Researcher: The target is a bacterial Trm112 family protein.

Target sequence: MIAPDLLEILRCPSCVQTKEGLLTLVKDTWLVCQESDCGRKYPIRDDIPVMLIEEGDRWVKTRVEDLPVPPPGD

Starting binder: SEKIRRLRRMLEQIRSKARQGEYDEALRIAKEFASLIDDAELRRLAERRANAYERLIRAKIAEGKSAKTIVRIFEYLIELLNGILNRAARQ

Co-folded model of the target and the binder:
């Protein structure tokens, strides 16, 4: 389980440069950018959020309902 | 500005120290980075990020995670701190 204080400070590393970049935790293991024009999703692996733009890019076109659980490894 | 360049260099120092396995020094530099941000709201955000990641990093060290894993966590912190620096540079 990701620590709540860590979850509170995470933002989409792409959107946060110009916008608020809030994230929603879904399926207990995915951080989904709330910005409607973004679509990036970031996996949490072993309670470690993968906060890299290139990782978010991999999942832009994957619908939230289709996100794998658990997230695939590197 | 000179201060922005210093702060960018500090981010690279965090990365270098983490890759050398000098985790306590990398964390100290991250906290120093936060303290040097002039904007109070950005400084508070940087401090919160450094403190939360310190707790995560220390927990994963205590769990015996590999150096590669620990360095990855530092890279995630650096990305978040870089975002703050970019916002500070626009002021």
């Amino acid at each position: 389980m990701i620590a709540p204080d860590l979850l509170e400070i995470l933002r989409c590393p792409s959107c946060v440069q110009t916008k608020e970049g809030l994230l929603t935790l879904v399926k207990d293991t995915w951080l989904v950018c709330q910005e409607s024009d973004c679509g990036r999703k970031y996996p949490i692996r072993d309670d470690i959020p993968v906060m890299l733009i290139e990782e978010g890019d991999r999942w832009v076109k994957t619908r939230v309902e289709d996100l794998p659980v658990p997230p695939p490894g590197d | 500005s000179e201060k922005i360049r210093r702060l960018r260099r500090m981010l690279e120092q965090i990365r270098s120290k983490a890759r050398q396995g000098e985790y306590d020094e990398a964390l100290r530099i991250a906290k120093e980075f936060a303290s040097l941000i002039d904007d109070a709201e950005l400084r508070r955000l940087a401090e919160r990020r450094a403190n939360a990641y310190e707790r995560l990093i220390r927990a994963k060290i205590a769990e015996g995670k590999s150096a590669k894993t620990i360095v990855r966590i530092f890279e995630y912190l650096i990305e978040l701190l870089n975002g703050i620096l970019n916002r500070a540079a626009r002021q």

All structures and binding outcomes here are computed predictions, not assay measurements.

How does changing the binder's serine 16 to glutamate, arginine 48 to lysine and arginine 72 to lysine alter the interaction?

Modeller: The predicted interaction is about the same, so the starting binder remains the reference, our best design so far. Lys48 still rests against target Ile9 but lacks arginine's salt bridge to Glu8. Lys72 preserves the bridge to target Asp74, and position 16 makes no lasting contact.

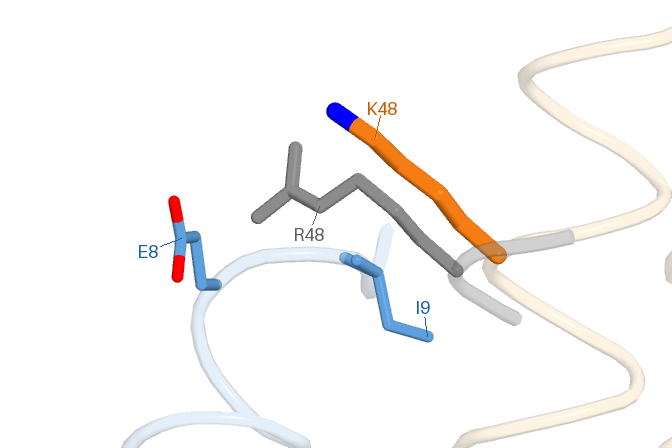
Arginine 48 to lysine near target Glu8 and Ile9, with the old side chain gray, the new one orange and target residues blue. Throughout, dashed lines are the polar contacts of just the one model drawn; the text goes by what most predictions agree on, which may be fewer bonds.

Researcher: Following lysine 60 to asparagine and lysine 65 to histidine, how does the binder compare?

Modeller: It is predicted to bind far worse than the reference, and cannot be placed reliably. Both lysines form salt bridges with target Asp46, so removing their positive charges probably costs an attachment to that acidic loop.

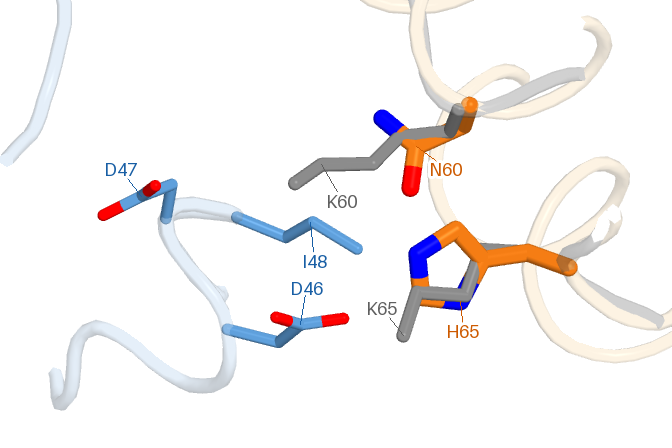
Lysine 60 to asparagine and lysine 65 to histidine, overlaid on the reference pose beside target Asp46, Asp47 and Ile48.

Researcher: Do tyrosine 53 to tryptophan, tyrosine 76 to tryptophan and glutamate 79 to phenylalanine tighten or loosen the complex?

Modeller: They greatly loosen the modelled complex, leaving its arrangement uncertain. In the reference, Tyr53 on helix 3 meets target Leu6, Ile9 and Leu10. On helix 4, Tyr76 covers target Ile48 through Leu52, and Glu79 meets target Pro13. These surfaces are hydrophobic, but may lack room for bigger side chains.

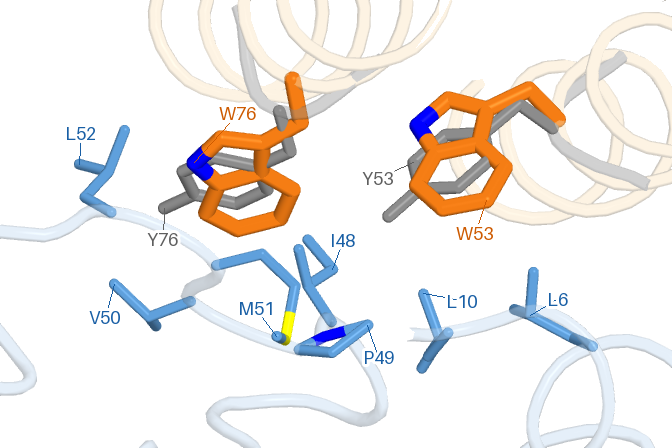
Tyrosines 53 and 76 to tryptophan, with target Leu6, Leu10 and Ile48 through Leu52.

Researcher: Would arginine 48 to tyrosine and arginine 87 to isoleucine make it bind any differently?

Modeller: Yes, more weakly, the prediction says. Tyrosine cannot reproduce Arg48's salt bridge to target Glu8, while the original Arg87 only grazes target Val16. Without a dependable structure for this candidate, the cause stays open.

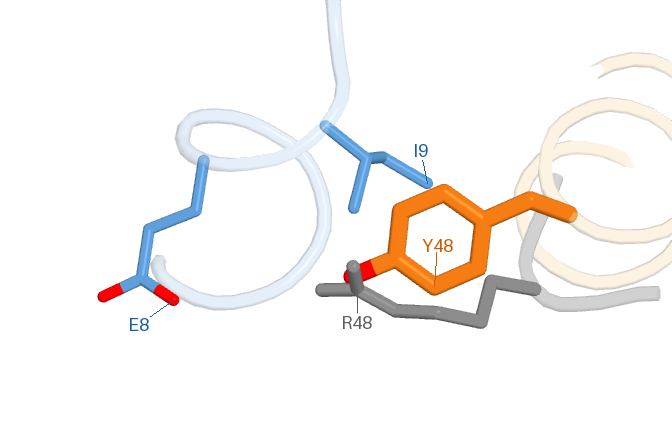
Arginine 48 to tyrosine beside target Glu8 and Ile9.

Researcher: How would tyrosine 76 to leucine and arginine 90 to glutamine change the interaction?

Modeller: They are expected to weaken it, and no clear binding position emerges. Leucine may cover less of the target's Ile48 to Leu52 loop than a broad ring does, and glutamine may not reach the backbone of target Gln17, where Arg90 donates a hydrogen bond.

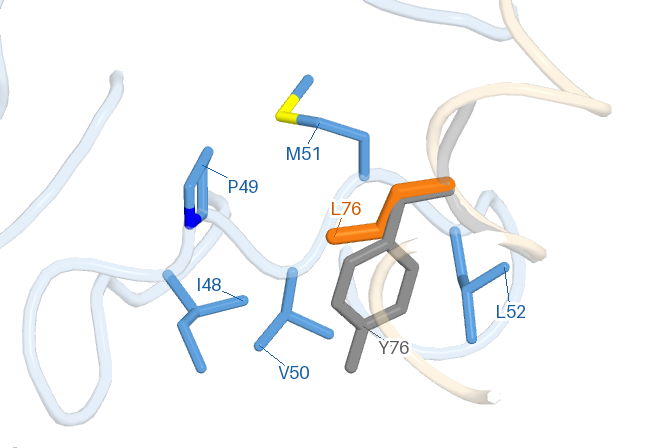
Tyrosine 76 to leucine, overlaid on the reference pose along target Ile48 through Leu52.

Researcher: How do arginine 48 to lysine and glycine 83 to alanine alter the interaction?

Modeller: The predicted interaction is greatly enhanced, and this candidate becomes the reference. Lys48 keeps target Ile9 and gives up the Glu8 bridge. Ala83 brushes target Pro13, Val16 and Gln17, where glycine has no stable contact. Alanine may fill a small gap and steady helix 4, though neither substitution is tested alone.

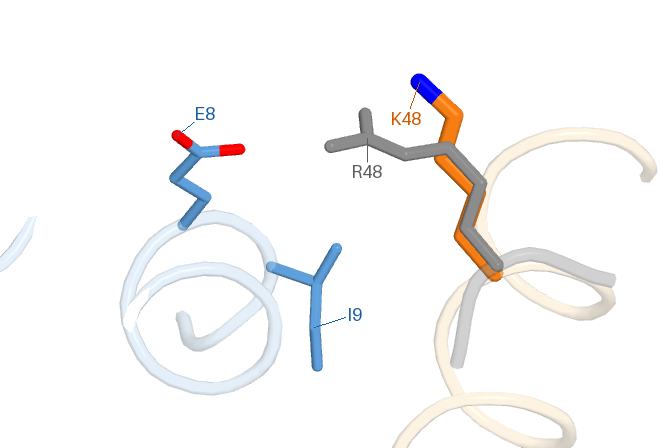
Arginine 48 to lysine beside target Glu8 and Ile9.

Researcher: After lysine 60 to aspartate, arginine 72 to methionine and arginine 87 to lysine, how does binding compare?

Modeller: It is computed to be far worse, with no trustworthy placement. Lys60 donates a hydrogen bond to the backbone of target Asp46, which would probably repel an aspartate. In the reference, Arg87 now bonds to the target backbone at Val16 and Lys19, something lysine may not match. Arg72 only skims target Asp74.

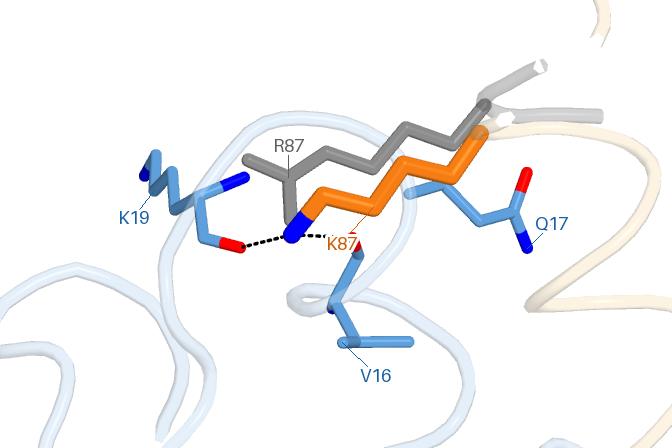
Arginine 87 to lysine near target Val16, Gln17 and Lys19.

Researcher: Do tyrosine 76 to valine, arginine 87 to tyrosine and arginine 90 to tryptophan tighten or loosen the complex?

Modeller: They loosen it sharply in the model, and its geometry is unresolved. Valine removes the ring lying along target Ile48 through Leu52. The new aromatics are probably poor replacements for flexible arginines that hydrogen-bond to the target backbone at Val16, Gln17 and Lys19.

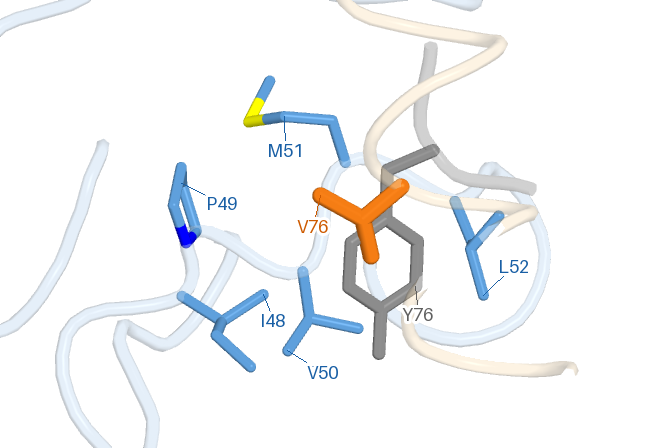
Tyrosine 76 to valine beside target Ile48 through Leu52.

Researcher: Would arginine 49 to proline and arginine 87 to glutamate leave it binding differently?

Modeller: Yes, far more weakly by prediction. Pro49 still touches target Ile9 and Glu87 touches target Gln17, but the arginines' hydrogen bonds to the target backbone disappear. Proline may also distort helix 3.

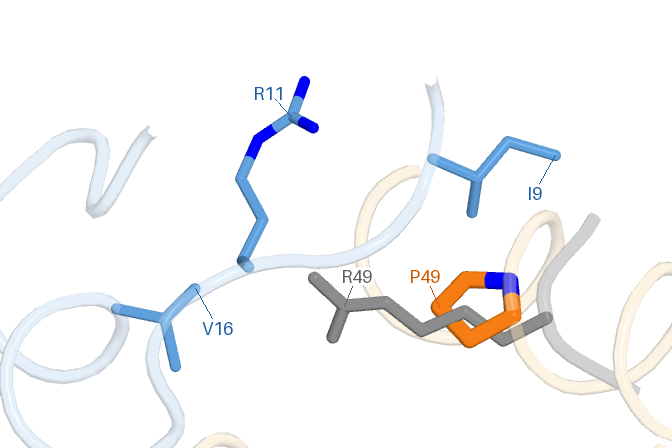
Arginine 49 to proline, with target Ile9, Arg11 and Val16.

Researcher: How would lysine 17 to histidine, lysine 48 to arginine and alanine 83 to glycine change the interaction?

Modeller: They would greatly weaken the predicted interaction. Arg48 regains its bridge to target Glu8, Gly83 loses the light touch on target Pro13, and binder position 17 has no persistent contact either way. This suggests that alanine's methyl group matters more than that salt bridge.

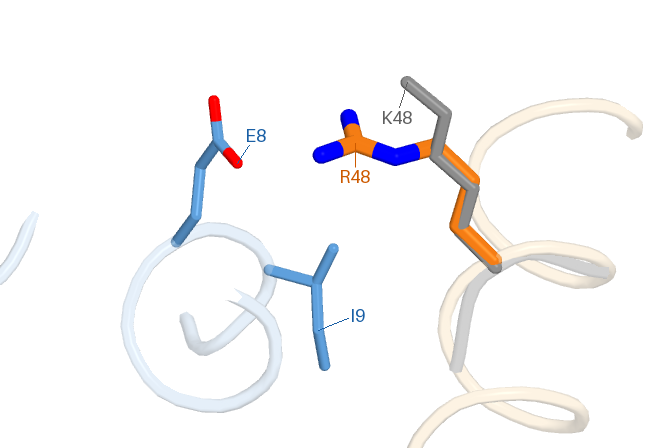
Lysine 48 to arginine beside target Glu8 and Ile9.

Researcher: How do lysine 60 to arginine, isoleucine 73 to methionine and glutamate 79 to phenylalanine alter the interaction?

Modeller: The modelled interaction is diminished. Phe79 lies against target Pro13, Val16 and Gln17, surrendering glutamate's contact with Leu52 and hydrogen bond to the Ile53 backbone. Arg60 bonds to the backbone of target Asp47 instead of Asp46, and Met73 retains target Ile48. Binder Tyr76 trades target Ile48 and Pro49 for Leu10 and Arg11, suggesting a shift into a poorer fit.

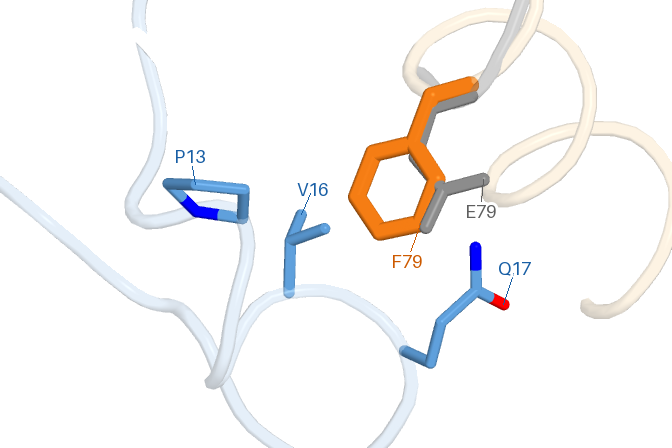
Glutamate 79 to phenylalanine near target Pro13, Val16 and Gln17, with the old binder overlaid on the new pose.

Researcher: Following arginine 55 to lysine, tyrosine 76 to phenylalanine and leucine 80 to phenylalanine, how does the binder compare?

Modeller: It is predicted to bind worse than the reference. Lys55 keeps the salt bridge to target Asp5, and Phe76 covers the same loop as tyrosine. Position 80 exchanges target Met51 for Arg11 and Val16. That exchange may be unfavorable, but the contacts give no clear explanation.

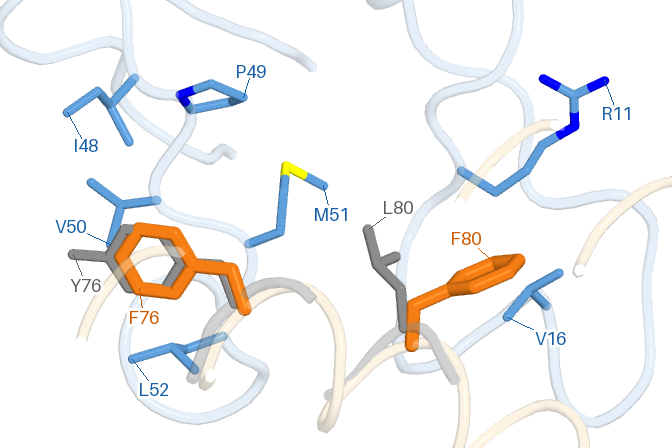
Tyrosine 76 and leucine 80 to phenylalanine, with target Arg11, Val16 and Ile48 through Leu52.

Researcher: Do lysine 68 to arginine, arginine 72 to glutamine and alanine 83 to asparagine tighten or loosen the complex?

Modeller: They tighten the modelled complex greatly, making this candidate the reference. Asn83 replaces alanine's glancing contacts by nestling against target Val16 and hydrogen-bonding to its backbone, a plausible contribution. Gln72 grazes target Leu52 instead of Asp74, and position 68 still has no regular partner. The gain comes despite binder Tyr76 losing target Ile48 and Pro49, and binder Lys48 losing target Ile9.

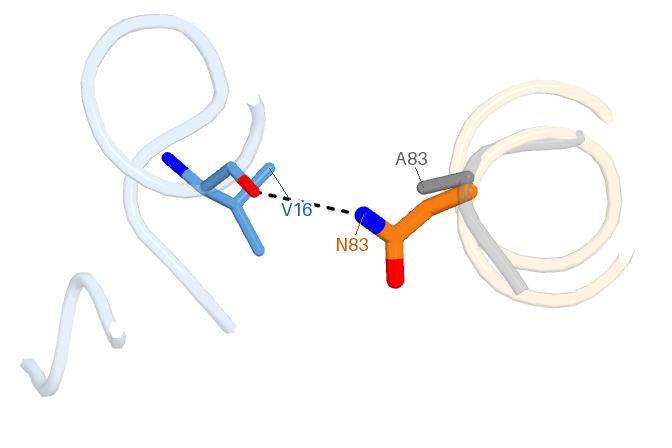
Alanine 83 to asparagine beside target Val16, with the old binder overlaid on the new pose.

Researcher: Would lysine 48 to arginine and asparagine 83 to alanine make it bind differently?

Modeller: Yes, much more weakly in the prediction. Ala83 touches target Pro13 and Gln17 but loses the Val16 hydrogen bond. Arg48 keeps the bridge to target Glu8 that lysine makes in this reference and adds contact with Ile9, which binder Tyr53 loses. Either substitution could be responsible.

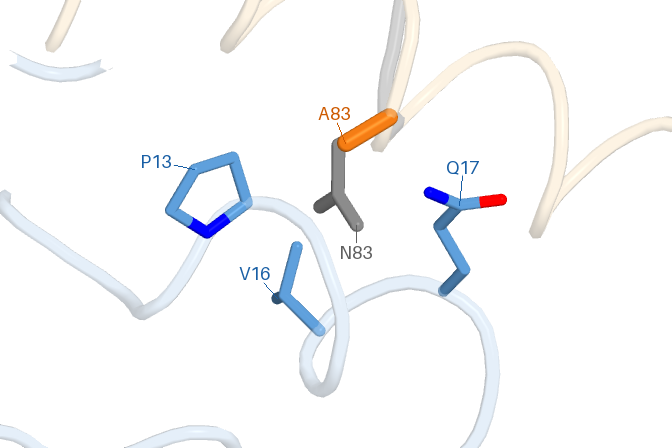
Asparagine 83 to alanine near target Pro13, Val16 and Gln17, with the old binder overlaid on the new pose.

Researcher: How would leucine 56 to tyrosine, lysine 60 to leucine and asparagine 83 to tyrosine change the interaction?

Modeller: They are expected to weaken it severely, and the binder's placement becomes doubtful. Leu60 cannot supply lysine's hydrogen bond to target Asp46. The tyrosines may crowd the places where Leu56 skims target Leu6 and Asp47 through Pro49, and where Asn83 bonds to target Val16.

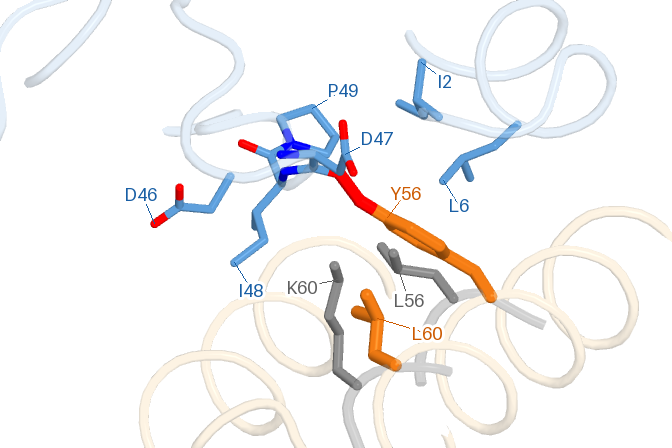
Leucine 56 to tyrosine and lysine 60 to leucine, with target Ile2, Leu6 and Asp46 through Pro49.

Researcher: How do alanine 52 to histidine, arginine 55 to lysine and tyrosine 76 to leucine alter the interaction?

Modeller: The computed interaction is greatly diminished, with no reliable bound structure. Ala52 sits against target Asp5 and Leu6, where histidine may not fit, and Leu76 removes the ring from target Val50, Met51 and Leu52. Lys55 could in principle preserve the bridge to target Asp5.

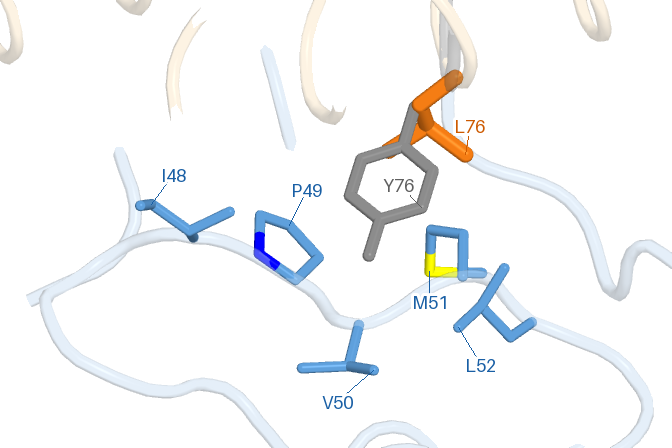
Tyrosine 76 to leucine, overlaid on the reference pose beside target Ile48 through Leu52.

Researcher: After arginine 49 to leucine, glutamine 72 to arginine and asparagine 83 to alanine, how does the binder compare?

Modeller: It is predicted to bind better and becomes the reference. Leu49 keeps contact with target Ile9 without arginine's hydrogen bond, and removes a positive charge near target Arg11. Binder Leu45 now meets both of those residues, and Arg72 forms a salt bridge with target Asp74. These changes apparently outweigh any cost of Ala83 trading the bond to target Val16 for contact with Pro13 and Gln17, so asparagine is not essential there.

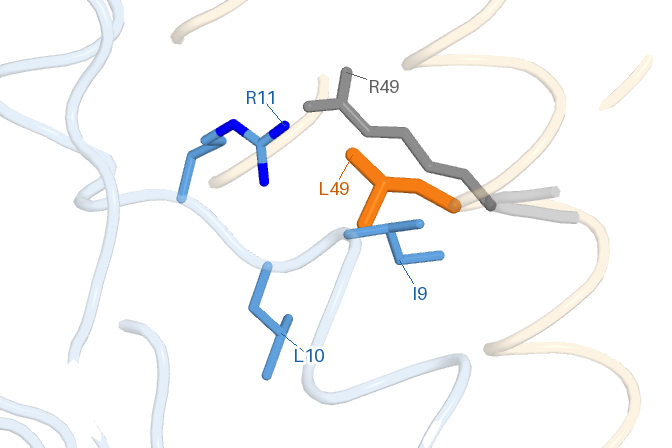
Arginine 49 to leucine beside target Ile9, Leu10 and Arg11.

Researcher: Do tyrosine 53 to isoleucine, alanine 83 to asparagine and arginine 87 to threonine tighten or loosen the complex?

Modeller: They loosen the modelled complex greatly, leaving the new contacts uncertain. Ile53 removes the ring against target Leu6 and Leu10, and Thr87 is probably too short for arginine's bonds to target Val16 and Lys19. Asn83 appears in an earlier reference, so suspicion falls more on the other substitutions.

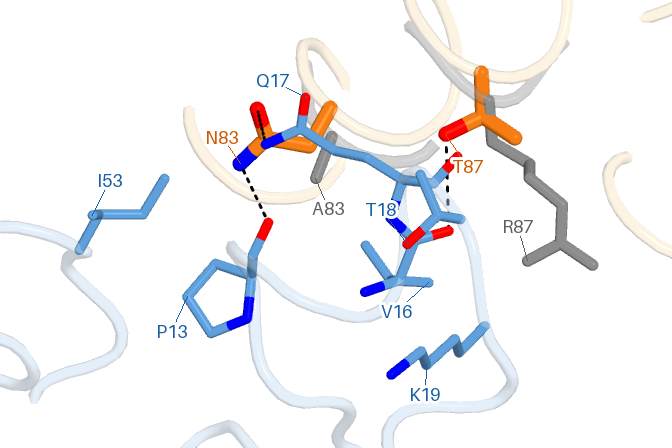
Alanine 83 to asparagine and arginine 87 to threonine, with target Pro13, Val16 through Lys19 and Ile53.

Researcher: Which design is best overall?

Modeller: The current reference, which has a confidently modelled interface and is predicted to bind far better than the start. It carries arginine 48 to lysine, arginine 49 to leucine, lysine 68 to arginine and glycine 83 to alanine.

Final binder: SEKIRRLRRMLEQIRSKARQGEYDEALRIAKEFASLIDDAELRRLAEKLANAYERLIRAKIAEGKSARTIVRIFEYLIELLNAILNRAARQ

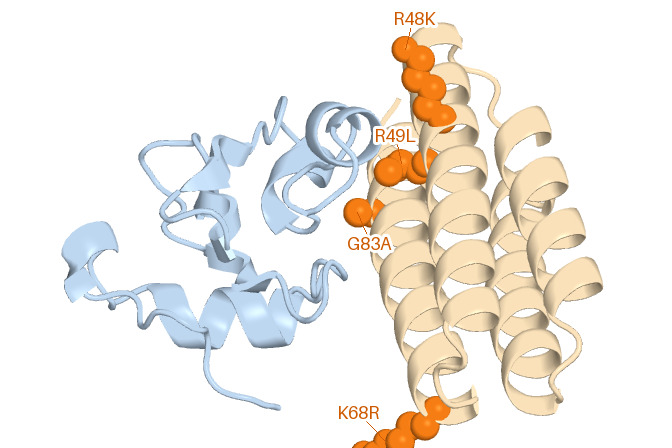
The final complex, with the target pale blue, the binder pale orange and side chains that differ from the start as orange spheres.

Researcher: What does this target want from a binder?

Modeller: The predictions favor a hydrophobic face across helices 3 and 4, though the grouped substitutions make individual roles inferences. Binder Leu45, Leu49, Ala52 and Tyr53 cover the target's Leu6, Ile9 and Leu10 patch, with Lys48 alongside. Tyr76, supported by Ile73 and Leu80, lies along target Ile48 through Leu52. Position 83 suits a compact side chain near target Val16 and Gln17, either alanine or asparagine depending on the surrounding sequence.

Around that face, they favor charged side chains with specific partners: Arg55 for target Asp5, Arg72 for target Asp74, and hydrogen bonds to the target backbone from Lys60 to Asp46, Glu79 to Ile53, and Arg87 to Val16 and Lys19.

They disfavor candidates that replace binder Tyr53, Lys60, Tyr76, Glu79 or Arg87, put bulky rings at 52, 56, 80 or 83, or have proline at 49 or glycine at 83.